Q: What are the two sequences?

A: The target is the regulatory protein GemA from Neisseriaceae, possibly just one domain of it: MFEPQEDMAGQVKKIRALWLELHRLGAVRNPSELALAKFVKRMTGVDYQGWLDVDNASKVIEHLKKWVLRVVGTV

The starting design is a 70-residue minibinder: PSPLSRHIDDFDREDEIYDRTLARLKTSPSGSPEAIAALKRRFEAMEAVYAKRFQELFAEEEARRAAQNQ

Q: Where is the site?

A: It takes in the target's helical residues E33, L34, A35, A37, K38, K41 and R42, and its loop residues R29, N30, S32, D47, Y48, Q49 and W51. No binder here has been made or tested; all structures and binding effects are predictions.

Q: The starting design is the running best, with no reliable pose from which to read contacts. What is the predicted effect of F11M+D15T, in its first helix?

A: Negative. The variant has no dependable pose either, so contacts cannot explain the decline.

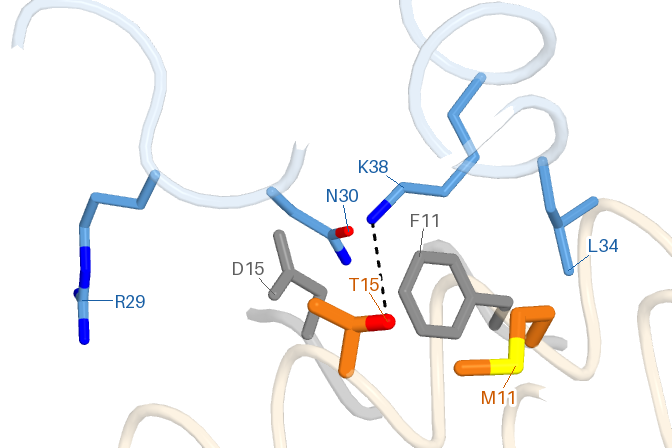
F11M+D15T near target R29, N30, L34 and K38, with old side chains gray, new ones orange and target residues blue. Only one of the repeated predictions is pictured each time, with dashes for its possible hydrogen bonds; some don't hold up in repeat predictions, and the text doesn't count them.

Q: Does S5D+F54L, one mutation in each helix, reduce the starting design's hold?

A: Yes, the predicted hold is reduced. Placement is uncertain before and after, leaving the cause open.

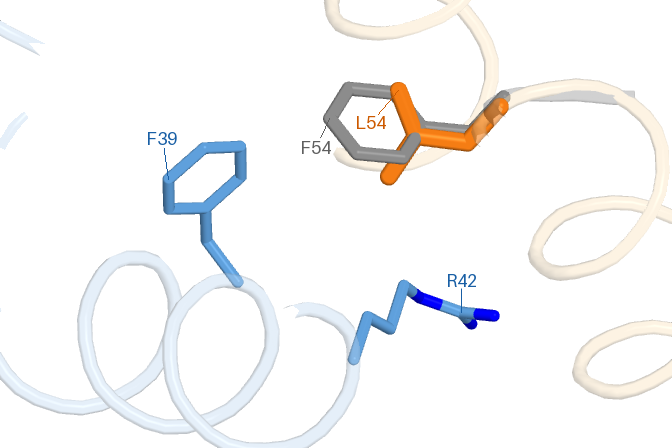
F54L in an overlay with target F39 and R42.

Q: Is D12S+D15S, replacing two first-helix aspartates whose contacts are unknown, a help or a hindrance?

A: A large predicted help, and the new running best. The binder now sits in a well-defined pose, with S12 against target K38 and S15 grazing it. Removing acids beside a lysine is a surprising way to gain; perhaps small, neutral side chains let the helix settle closer. Neither mutation can be credited alone.

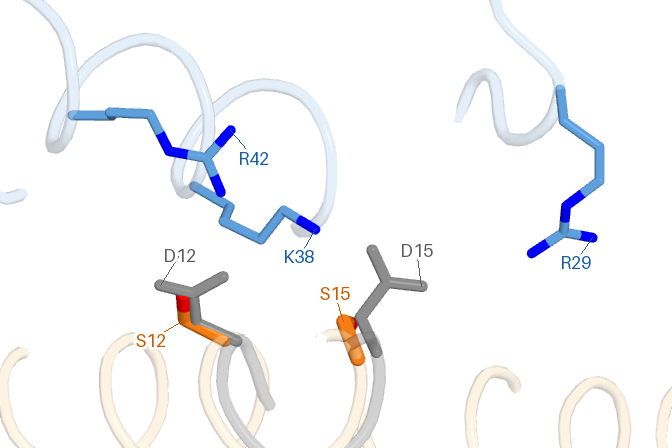
D12S+D15S with target R29, K38 and R42.

Q: Binder S5 hydrogen-bonds to target K41 and D47, and its backbone also bonds to K41. Binder E61, in the second helix, rests on target W51. What does S5T+E61N do?

A: Its predicted effect is strongly negative, and the pose becomes uncertain. Threonine keeps a hydroxyl, but its methyl may crowd the site, or the shorter asparagine may miss the tryptophan.

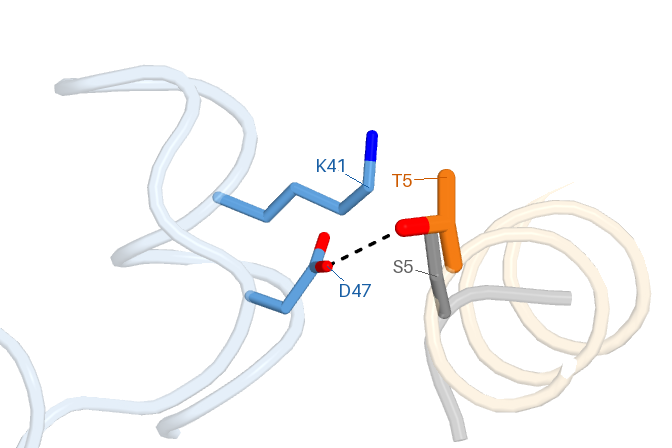
S5T with target K41 and D47.

Q: Does S5D+A51F weaken the hold? It changes that same serine and binder A51, which only brushes target L34 from the second helix.

A: Yes, the predicted hold is much weaker, with no reliable pose. Aspartate could be repelled by target D47, and phenylalanine could be too bulky.

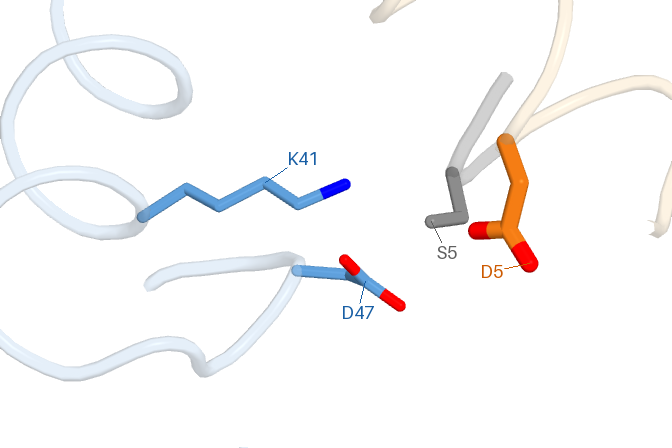
S5D in an overlay with target K41 and D47.

Q: Binder R65, late in the second helix, lies against target W51. What is the verdict on R65Y?

A: A major hindrance in the prediction, which no longer places the binder with confidence. A rigid ring may be unable to lie along the tryptophan as flexible, positively charged arginine can.

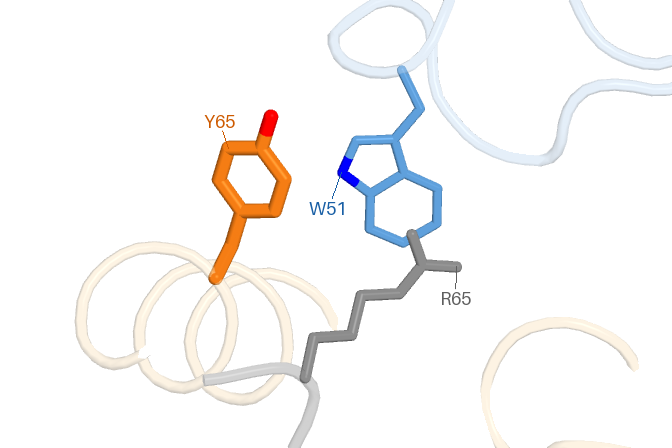
R65Y in an overlay with target W51.

Q: In the second helix, binder E47 forms a salt bridge with target R29 and a hydrogen bond with N30. Binder F54 nestles against target E33, L34, A37 and Y48. What is the effect of E47I+F54I?

A: Strongly negative, as modelled, with no settled pose. Isoleucine offers neither glutamate's charge nor phenylalanine's broad face, so either loss could be responsible.

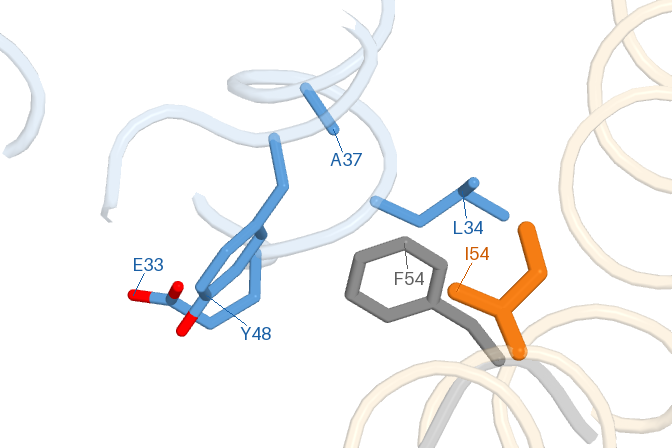
F54I in an overlay with target E33, L34, A37 and Y48.

Q: Binder D9 makes a salt bridge with target K41, a helical turn from S5 and its hydrogen bonds. Does S5E+D9A loosen the hold?

A: Yes, the computed hold is far looser and the pose doubtful. The pair removes both a hydroxyl and a carboxylate that engage K41, and the new glutamate may sit too near target D47.

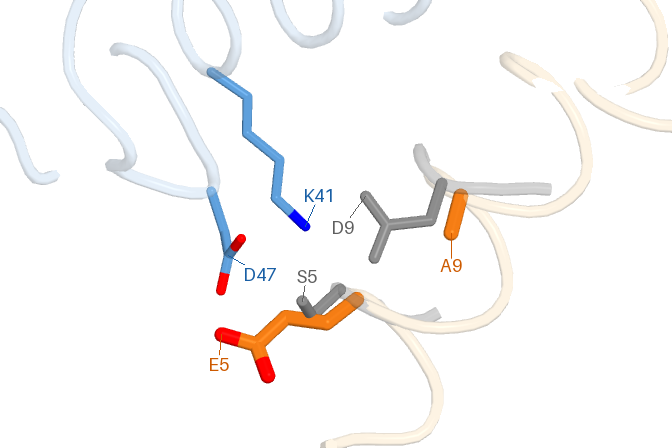
S5E+D9A in an overlay with target K41 and D47.

Q: Does E47V alone help or hinder, at the binder's link to target R29 and N30?

A: It is predicted to hinder greatly, leaving no trustworthy pose. Valine's side chain can make neither polar bond and is less suited to a helix. This single mutation suggests the glutamate matters in its own right.

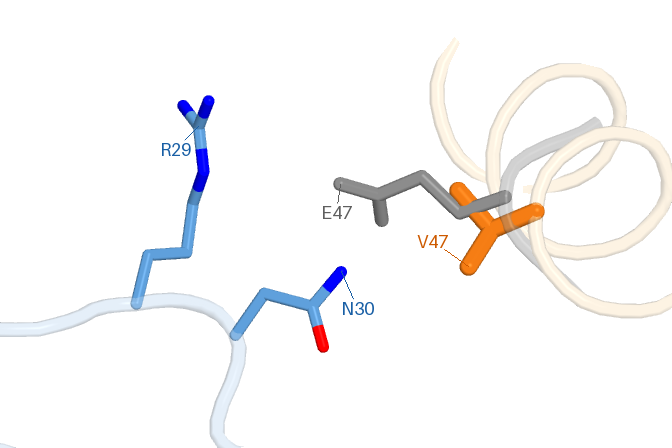
E47V with target R29 and N30.

Q: Binder F11 lies against target L34 and K38. What is the effect of F11L+E47R, which also changes the partner of target R29?

A: Strongly negative in the model, and the placement is unreliable. An arginine facing R29 probably turns attraction into repulsion. The leucine's share cannot be separated out.

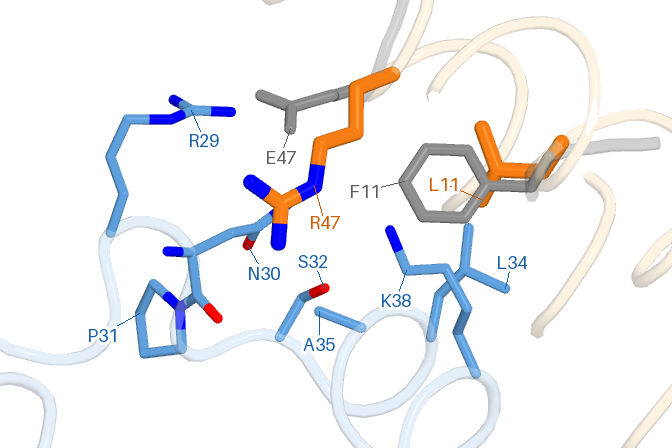
F11L+E47R in an overlay with target residues including R29, N30, L34 and K38.

Q: Does F54Y reduce the binder's hold, at the ring touching target E33, L34, A37 and Y48?

A: No, the predicted hold becomes much firmer, and this is the new running best. Y54 keeps E33, L34 and A37 but no longer packs against Y48, while binder S15 gains a hydrogen bond to target K38. The new hydroxyl shows no bond to the target, so the contacts explain the gain only partly; the binder may seat slightly differently.

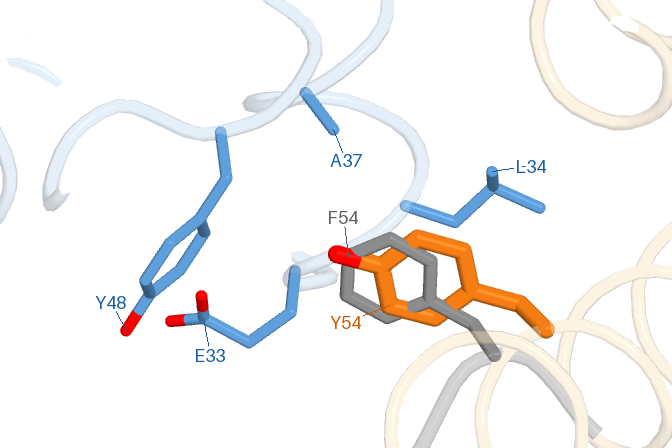
F54Y with target E33, L34, A37 and Y48.

Q: Binder L4 touches target W51, and neighboring S5 bonds to target K41 and D47. How does L4Y+S5A fare?

A: It is a large predicted hindrance. Y4 contacts target D47, Y48 and W51 and hydrogen-bonds to the D47 backbone, but A5 keeps only the backbone bond to K41. Binder I8 also loses contact with target D47, and binder E47 loses its salt bridge to R29. The tyrosine's gains apparently fail to offset these losses.

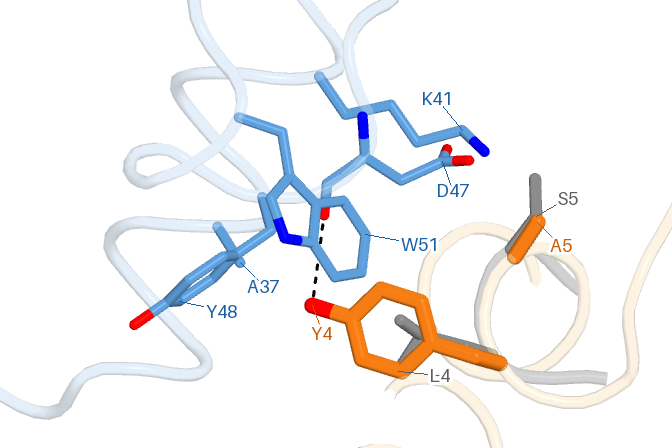
L4Y+S5A with target A37, K41, D47, Y48 and W51.

Q: Binder Y54 covers target E33, L34 and A37. What is the effect of Y54M?

A: Strongly negative by prediction, with no clear pose. Methionine is hydrophobic but flexible, and this patch seems to prefer a flat ring.

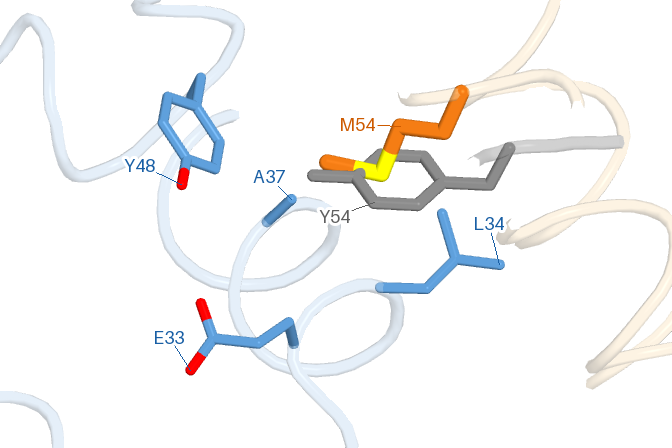
Y54M with target E33, L34, A37 and Y48.

Q: Binder E47 still pairs with target R29 and N30. Does E47K lessen the hold?

A: Yes, the expected hold falls sharply and the pose is uncertain. Lysine probably repels R29. Since uncharged valine also does badly, the position appears to need the acid itself.

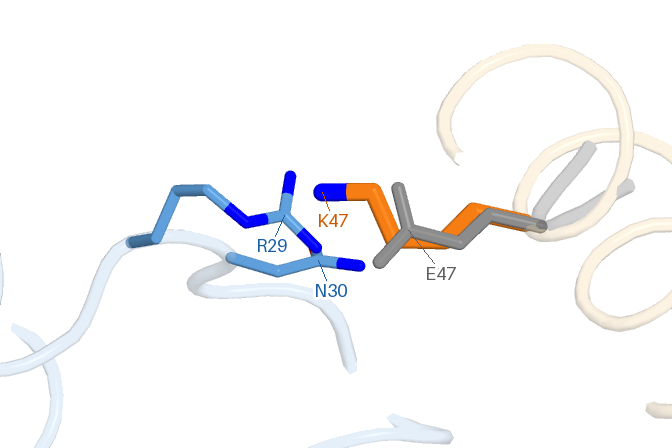
E47K in an overlay with target R29 and N30.

Q: Binder F11 meets target L34 and K38, while F43, in the second helix, just grazes target R29. Is F11Y+F43G a help or a hindrance?

A: A hindrance, as computed. Y11 keeps both contacts, adds target A35 and hydrogen-bonds to N30, while G43 makes no lasting contact. Target R29 gains a hydrogen bond from binder S15, packing from Y18 and a salt bridge from D19. These additions do not explain the decline; glycine may destabilize the helix.

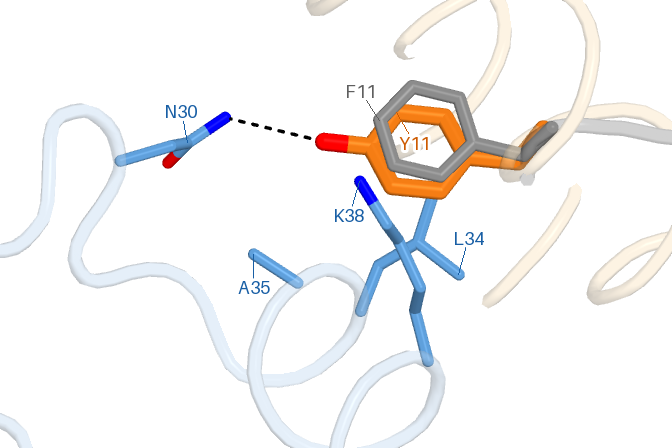
F11Y with target N30, L34, A35 and K38.

Q: What is the effect of Y54K+R65K, at the binder's ring over target E33, L34 and A37 and its arginine on target W51?

A: Strongly negative in the prediction, with no dependable pose. Losing the ring could be enough, as the methionine variant suggests, so this says little about lysine at position 65.

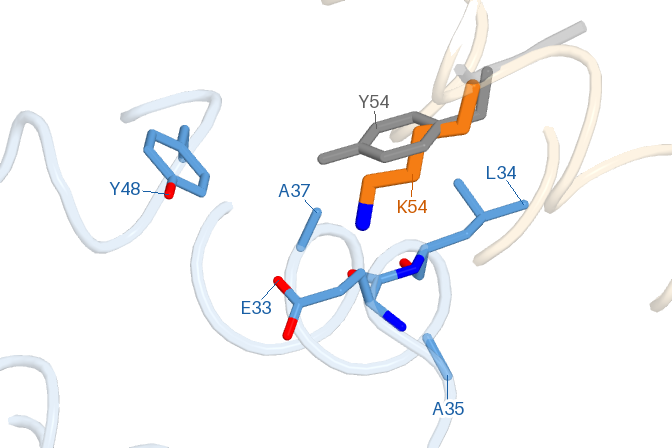
Y54K in an overlay with target E33, L34, A35, A37 and Y48.

Q: Binder A51 lightly touches target L34, and F58, also in the second helix, lies against target Y48 and W51. Does A51L+F58L reduce the hold?

A: No, the predicted hold becomes firmer, making this the running best. L51 packs against target S32, and L58 retains both aromatic partners. Leucine may fill spare room at 51 or fit more comfortably at 58; the pairing leaves the credit undivided.

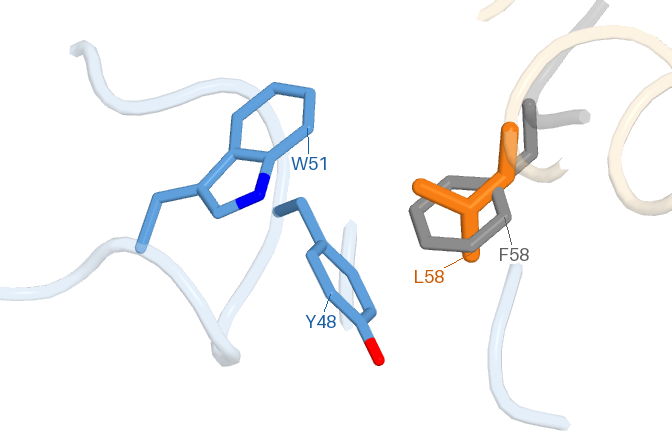
F58L with target Y48 and W51.

Q: Which design is best overall?

A: The one carrying D12S+D15S+A51L+F54Y+F58L. It has a confidently modelled interface and is predicted to bind far better than the start: PSPLSRHIDDFSRESEIYDRTLARLKTSPSGSPEAIAALKRRFEAMEAVYLKRYQELLAEEEARRAAQNQ

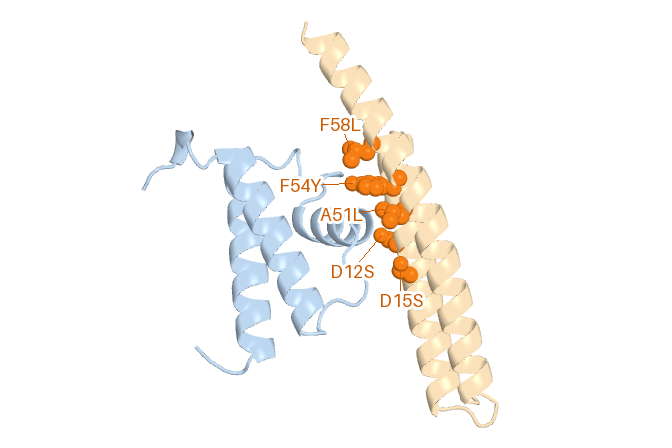
The final complex, with the target pale blue, the binder pale orange and side chains that differ from the start as orange spheres.

Q: What does this target want from a binder?

A: The predictions favor acids facing its basic residues: binder E47 at target R29 and N30, D9 at K41, and E16 at R42. Of these, only E47 is varied alone. Beside target K38, however, they favor serines at binder positions 12 and 15 over the aspartate pair. Binder S5 bridges target K41 and D47, and every variant replacing it does worse, though always with a second mutation.

For packing, they favor an aromatic ring at binder position 54, tyrosine above phenylalanine, over target E33, L34 and A37. The best design also has F11 against target L34 and K38, I8 against K41 and D47, F43 against R29, and L51 against S32. Binder L4, L58, E61 and R65 surround target W51.

The predictions disfavor hydrophobic or positive side chains at binder position 47, loss of the ring at 54, and tyrosine at 65. Nor do they necessarily reward added contacts that come at the cost of existing ones.